# Designing a minibinder for a bacterial hemoglobin-like protein

A tyrosine, with a tryptophan beside it, marks this largely helical site on the hemoglobin-like protein of Corynebacterium callunae. All structures and binding effects here are computed predictions, not laboratory measurements.

Target sequence: MTVPENFYDAVGGEETFSLIVHRFYEQVRTDDILGPMYPPDDWEGAEQRLKMFLAQYWGGPSDYSEQRGHPRLRMRHAHFPIGVTAAQRWLELMDKAMQDVDITPEQHEAIWDHMLRVADMLINSNPDPHEKR

Starting binder, 79 residues: MESAEERELREMAEEVRERRQEALEAEAEFKAFLARAGDSEEDEEEYEYLEDRLNAAWSKVDIMKLVYLEKRREYERRQ

The predicted pose of the binder on its target:
């Protein structure tokens, strides 16, 4: 089935996803659970990768697949699984990041439902999922 | 009995369900791969392929569901 309109552009495109992702990582950098999971010199990279992931997912630019980071690193994080507590914190900070974004309630719900799936994947199948999500 | 618009909504819902089954199958394959994968170049290539396939499958489900829900909402508002 075809998409009648580009959802990425309909929600505000790069501006909307940049805002959400920036707000998210501002919180993550100082979070006692999530912060230590990131290399201290990769914050800008982590932010860019998540932004590209969301953009590609919702029909925007397709740069994520070409720029998402080293697969070996992503595959090896399966030995250090993200627990339920970390996934819950991830959702908590993402929920705050999505507050007051200029999108409709239906658009908000759709993006949030995807975030729930991302968090579930964090628990169940992961190398470092937020670098590819 | 069933109007053309009602038939279209039913067919869209079925299409979403079918794409969801495909996404769940892609997810199961990805998880099975992760359980058996090593660190070879072939495994790295397979990882990227399965990751792309999984994300594309769920993106299709999510976007098609939005289209369906919007069309259903418009139909129900006119009833």
């Amino acid at each position: 089935m075809t998409v009648p309109e580009n959802f990425y552009d309909a929600v505000g495109g790069e501006e909307t996803f940049s805002l959400i992702v920036h707000r998210f990582y501002e919180q993550v950098r100082t979070d006692d659970i999530l912060g230590p999971m990131y290399p201290p010199d990769d914050w800008e990279g982590a932010e860019q990768r998540l932004k590209m992931f969301l953009a590609q997912y919702w029909g925007g630019p397709s740069d994520y697949s070409e720029q998402r980071g080293h697969p070996r690193l992503r595959m090896r994080h399966a030995h250090f699984p993200i627990g339920v507590t970390a996934a819950q914190r991830w959702l908590e900070l993402m929920d705050k990041a999505m507050q007051d974004v200029d999108i409709t309630p239906e658009q908000h719900e759709a993006i949030w439902d995807h975030m729930l799936r991302v968090a579930d994947m964090l628990i169940n199948s992961n190398p470092d999922p937020h670098e590819k999500r | 009995m069933e109007s053309a618009e009602e038939r279209e909504l039913r067919e869209m819902a079925e299409e979403v369900r079918e794409r969801r089954q495909e996404a769940l199958e892609a997810e199961a394959e990805f998880k099975a791969f992760l359980a058996r994968a090593g660190d070879s170049e072939e495994d790295e290539e397979e990882y990227e392929y399965l990751e792309d396939r999984l994300n594309a499958a769920w993106s299709k489900v999510d976007i098609m569901k939005l289209v369906y829900l919007e069309k259903r909402r418009e139909y129900e508002r006119r009833q």

Each trial mutates the template, meaning the best binder so far, and is judged against it.

## 1. W58I

Q: Binder Trp58, in helix 2, lies against target Tyr57 and Arg117, and its backbone hydrogen-bonds to Tyr57. Would you expect W58I to improve, impair or maintain binding?

A: It likely impairs binding greatly, so the template stays. The variant cannot be placed reliably, which suggests that isoleucine cannot replace the broad indole ring.

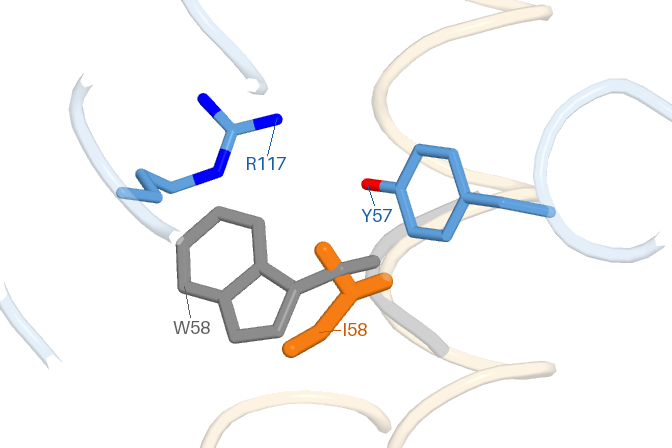
W58I beside target Tyr57 and Arg117, with the old side chain gray, the new one orange and target residues blue. In every panel, a dashed line is a polar contact in that particular model; the text follows the consensus of the predictions, so the two can differ.

## 2. N55S

Q: Binder Asn55, in helix 2, grazes target Phe53 and Tyr57. Does N55S strengthen predicted binding?

A: No; it roughly matches the template, which stays. Serine grazes the same residues in a shifted pose, so the amide seems dispensable.

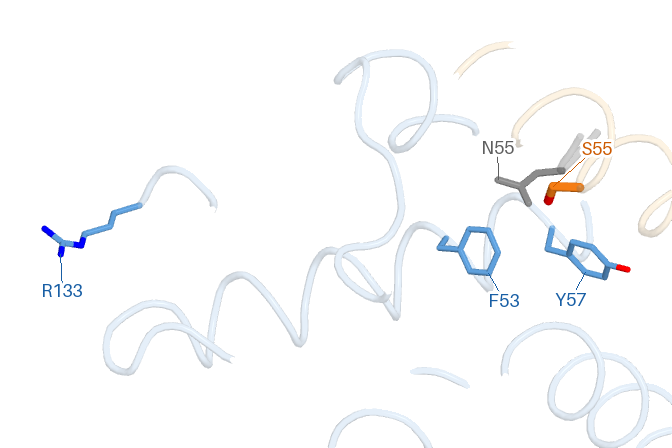
N55S near target Phe53 and Tyr57.

## 3. L54Y

Q: Binder Leu54, in helix 2, only just reaches target Met121. How does L54Y compare with the template in predicted affinity?

A: It outperforms the template and replaces it. Tyr54 rests against Met121, probably because its longer, aromatic side chain suits methionine's polarizable sulfur.

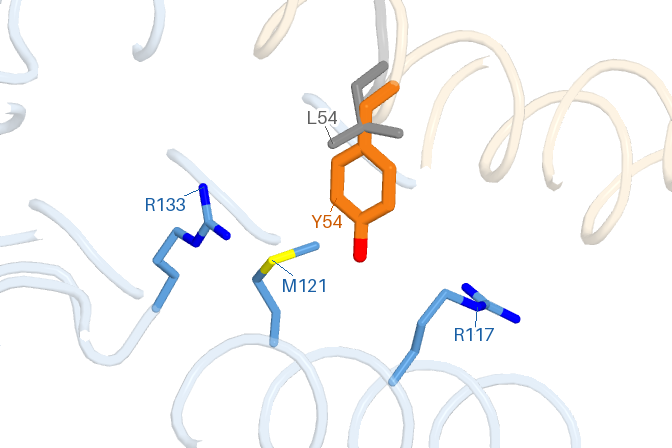
L54Y near target Arg117 and Met121.

## 4. E27F and D43L

Q: Binder Glu27, in helix 1, sits near the similarly charged target Asp120. Binder Asp43, in helix 2, brushes target Met75. Should E27F with D43L improve, impair or maintain binding?

A: The pair likely impairs it and is dropped. Phe27 meets target Met121, but Leu43 has no lasting partner. The pose shifts, and losses include binder Lys31's salt bridge to Asp120. Neither mutation can be blamed alone.

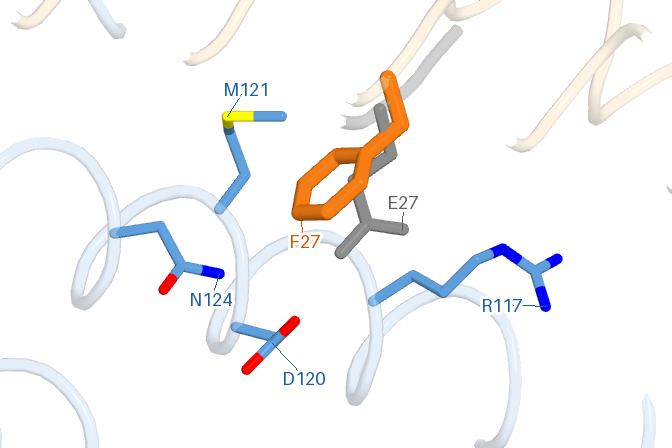
E27F near target Asp120 and Met121.

## 5. F33I and E51N

Q: Binder Phe33, in helix 1, has no stable target contact, while Glu51, in helix 2, forms salt bridges with target Arg68 and Arg74. Do F33I and E51N bring stronger binding?

A: No; predicted binding is similar, and the template stays. The pose shifts, Ile33 remains unengaged and Asn51 merely skims Arg68. Those bridges appear expendable in this setting.

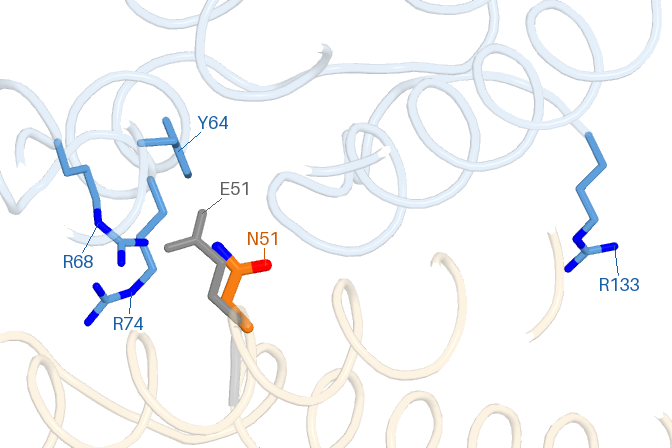
E51N near target Tyr64, Arg68 and Arg74.

## 6. E27I

Q: Binder Glu27 holds a negative charge near target Asp120. How does E27I compare with the template in modelled affinity?

A: It matches closely and is not kept. Ile27 removes the like-charge pairing and touches target Met121, so the repulsion probably costs little.

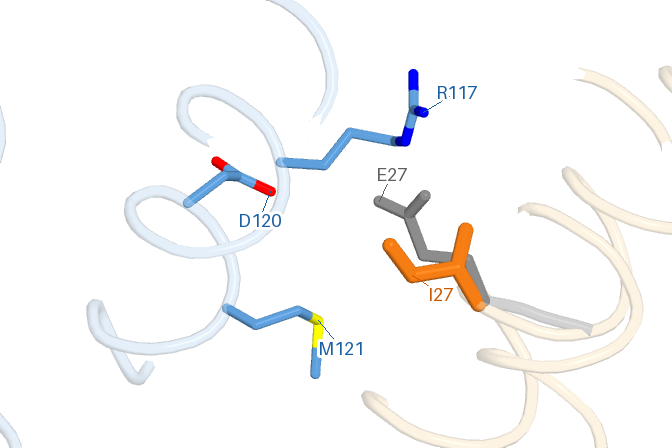
E27I near target Asp120 and Met121.

## 7. R36A and Y47F

Q: Binder Arg36, in helix 1, has no consistent target partner, while Tyr47, in helix 2, leans on target Arg74 and Met75. Will R36A with Y47F improve, impair or maintain binding?

A: The pair likely maintains it, and the template stands. Ala36 stays free and Phe47 keeps both contacts, suggesting that the hydroxyl adds little.

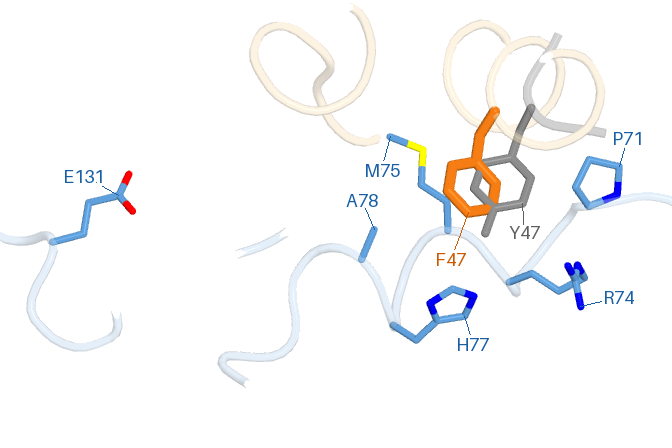
Y47F near target Arg74 and Met75.

## 8. F33E and E44F

Q: Binder Phe33 is unengaged. Binder Glu44, in helix 2, touches target Pro71, Arg72 and Met75, forming a salt bridge with Arg72. Do F33E and E44F strengthen binding?

A: No; predicted binding holds level, and neither is kept. Glu33 finds no partner. Phe44 retains the packing and adds target His70, perhaps offsetting the lost bridge.

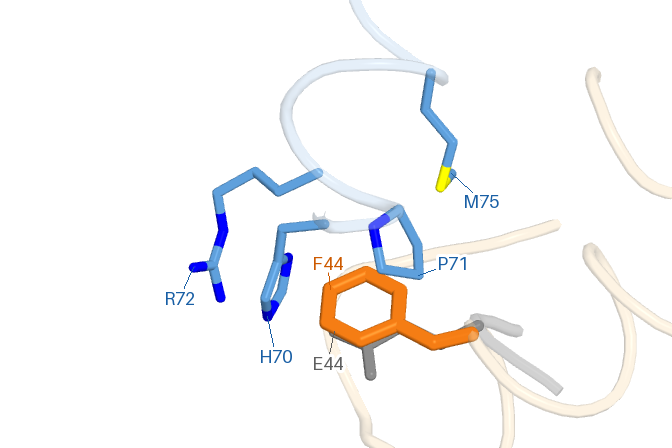
E44F near target His70, Pro71, Arg72 and Met75.

## 9. E27R

Q: E27R reverses the binder's charge next to target Asp120. How does its predicted affinity compare with the template's?

A: The two match closely, so the template stays. Arg27 forms a salt bridge with Asp120 while binder Lys31 loses its own, plausibly an even trade.

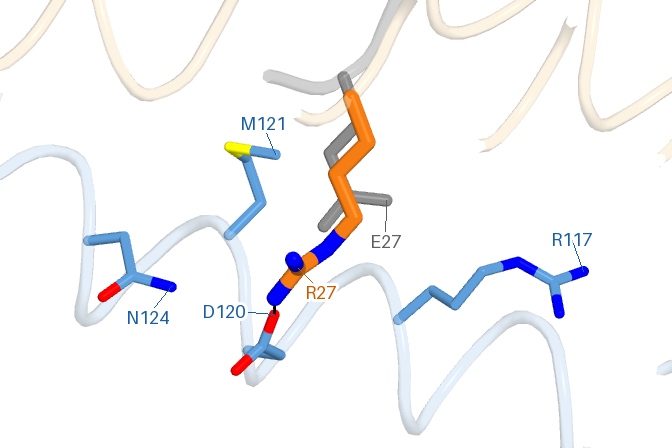
E27R near target Arg117 and Asp120.

## 10. Y54R

Q: Binder Tyr54 rests on target Met121. Do you expect Y54R to improve, impair or maintain binding?

A: It likely impairs binding severely and is discarded. Arg54 still touches Met121, so contacts alone do not explain the drop. A positive charge may be unwelcome against this nonpolar side chain.

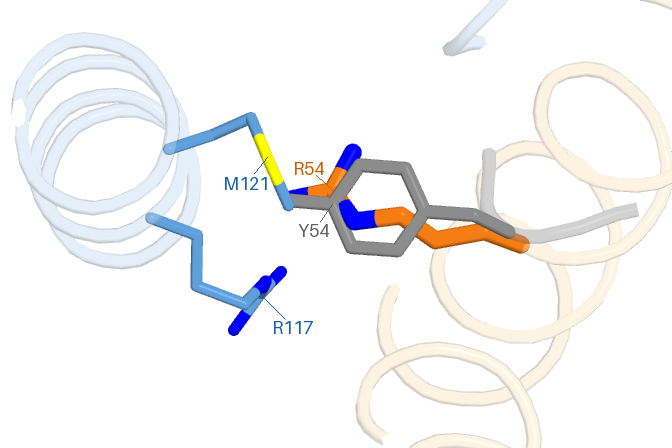
Y54R near target Arg117 and Met121.

## 11. E25A and S59F

Q: Binder Glu25, in helix 1, makes no lasting target contact. Binder Ser59, in helix 2, touches target Tyr57 and hydrogen-bonds to it through both backbone and side chain. Do E25A and S59F bring stronger binding?

A: Yes, stronger binding is predicted, and this becomes the template. Phe59 keeps the backbone bond and covers target Tyr57 and Trp58, while Ala25 stays unengaged. Binder Asn55 now nestles against Tyr57, though binder Trp58 and Asp62 stop packing there, and binder Glu48 loses its bridge to target Arg68. Aromatic packing could explain the gain, but neither mutation is tested alone.

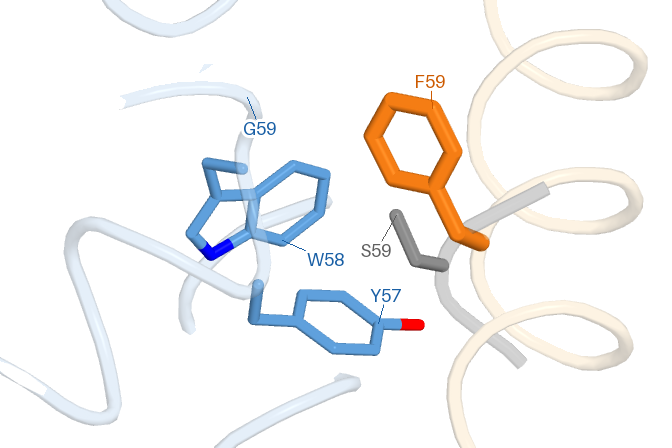
S59F near target Tyr57, Trp58 and Gly59.

## 12. F30M and K65I

Q: Binder Phe30, in helix 1, presses on target Met121. Binder Lys65, in helix 2, forms a salt bridge with target Asp113. How does F30M with K65I compare with the template in predicted affinity?

A: It falls far short and is dropped. The binder docks differently, with Met30 disengaged and Ile65 against target Phe24, Val28 and Leu34. Either lost interaction, or both, may have helped hold the earlier pose.

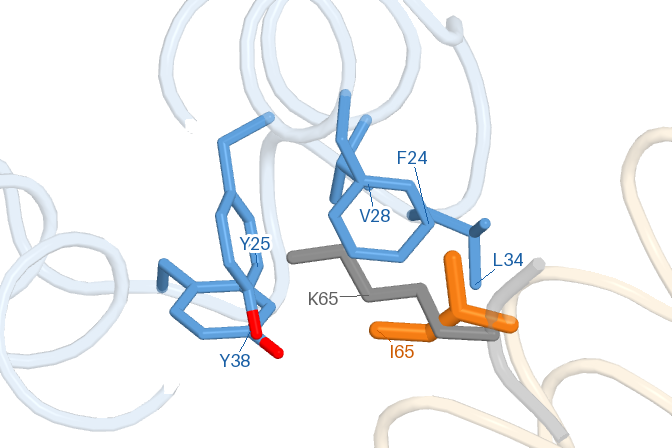
K65I near target Phe24, Val28 and Leu34, with the old binder laid onto the new pose.

## 13. L66Y

Q: Binder Leu66, in helix 2, contacts target Phe7, Glu106 and Ala110. Should L66Y improve, impair or maintain binding?

A: It likely maintains binding, and the template stays. Tyr66 trades Ala110 for target Gln107, gaining a hydrogen bond. The shifted pose adds packing nearby but breaks the bridges from binder Glu51 and Asp52 to target Arg68, so gains and losses may cancel.

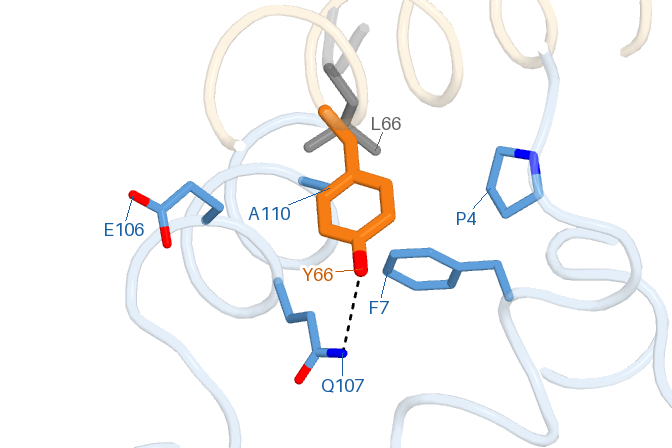
L66Y near target Phe7, Glu106, Gln107 and Ala110.

## 14. A37V and D62E

Q: Binder Ala37, in a loop, has no regular target partner. Binder Asp62, in helix 2, hydrogen-bonds to target Tyr57, touches target Trp58 and pairs with target Arg117. Do A37V and D62E strengthen binding?

A: No, predicted binding weakens sharply, and both are dropped. No trustworthy pose emerges. Glutamate's extra length may misalign the polar network, though an effect of Val37 cannot be excluded.

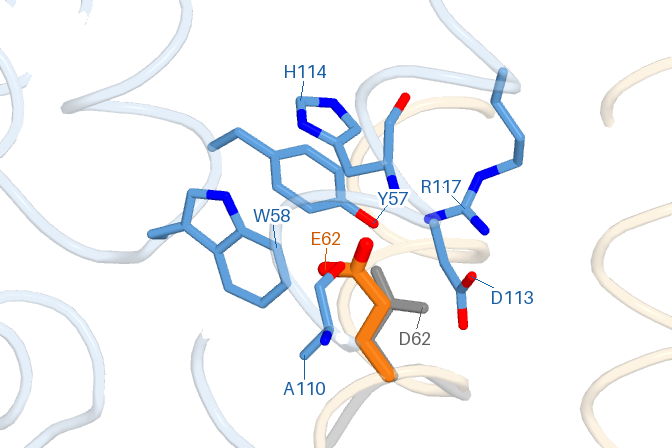
D62E laid onto the earlier design's pose, near target Tyr57, Trp58 and Arg117.

## 15. W58F

Q: Binder Trp58 lies along target Arg117, with its backbone hydrogen-bonded to target Tyr57. How does W58F compare with the template in modelled affinity?

A: It falls far short, so tryptophan stays. Phe58 still meets Arg117, but the backbone bond is gone. Together with W58I, this suggests a need for the indole's size and shape, beyond simple hydrophobic or aromatic character.

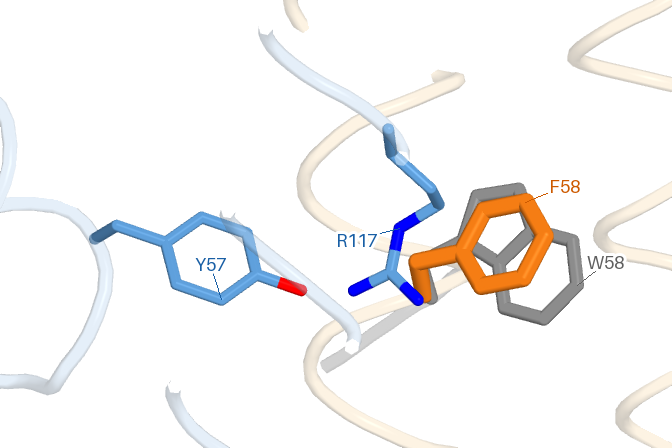
W58F near target Tyr57 and Arg117.

## 16. K31D and E51L

Q: Binder Lys31, in helix 1, bridges to target Asp120 and touches Met121 and Asn124. Binder Glu51 hydrogen-bonds to target Tyr64 and bridges to Arg68 and Lys132. Will K31D with E51L improve, impair or maintain binding?

A: The pair likely impairs it greatly and is rejected. Asp31 only brushes Asn124, and Leu51 scarcely reaches Met121. Binder Phe30 also leaves Met121, and binder Asp52 loses its Arg68 bridge. Lost charge pairing is a plausible cause, with each mutation's share unknown.

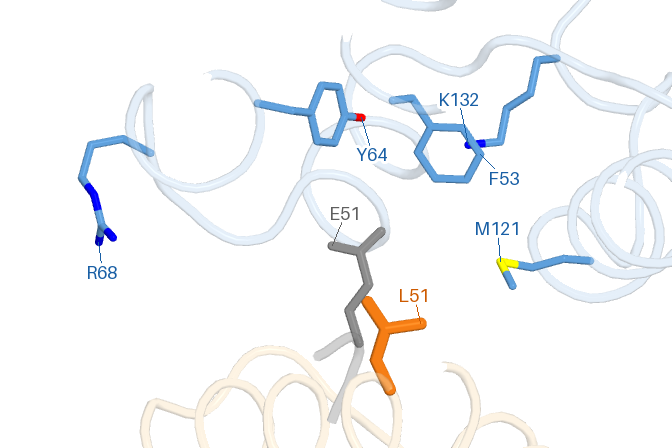
E51L near target Tyr64, Arg68, Met121 and Lys132.

## 17. Y54K

Q: Binder Tyr54 sets its ring against target Met121. Does Y54K bring stronger binding?

A: No, predicted binding is much weaker, and the template stays. The variant has no dependable placement. As with arginine, a flexible cation seems a poor substitute for the ring.

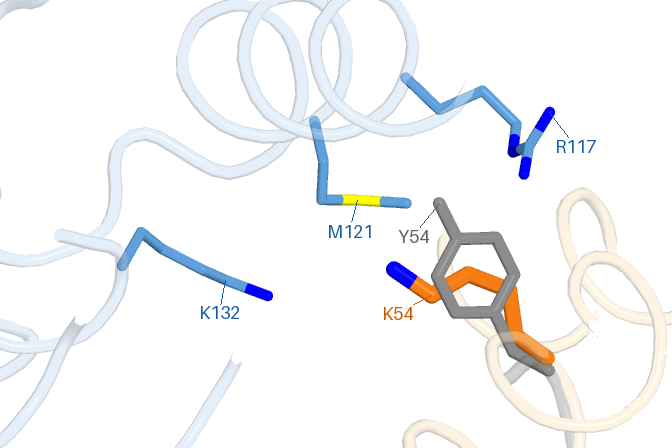
Y54K laid onto the earlier design's pose, near target Arg117, Met121 and Lys132.

## What this target wants

The best design comes from trial 11 and carries E25A, L54Y and S59F. It is predicted to bind far better than the starting binder, with a confidently modelled interface.

Final sequence: MESAEERELREMAEEVRERRQEALAAEAEFKAFLARAGDSEEDEEEYEYLEDRYNAAWFKVDIMKLVYLEKRREYERRQ

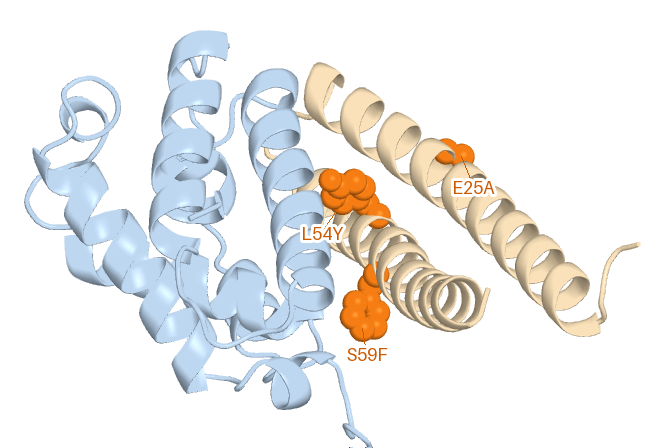
The final complex, with the target pale blue, the binder pale orange and side chains that differ from the start as orange spheres.

The predictions favor an aromatic core on binder helix 2: Tyr54 against target Met121, Trp58 against target Arg117, and Phe59, introduced alongside Ala25, over target Tyr57 and Trp58. Binder Phe30 and Leu66 extend the packing to target Met121 and Phe7, respectively.

Complementary charges surround this core. Binder Asp62, Lys65, Lys31 and Glu51 pair with target Arg117, Asp113, Asp120 and Arg68, in that order. Support for keeping them comes only from double mutations, and an earlier template tolerates asparagine at position 51. Binder positions 27, 33, 36, 44, 47, 55 and 66 accept some changes without a predicted gain.

The predictions argue against arginine or lysine at binder position 54 and against shrinking binder Trp58. More tentatively, they disfavor lengthening Asp62, replacing Phe30 or removing the binder lysines that face the target's aspartates.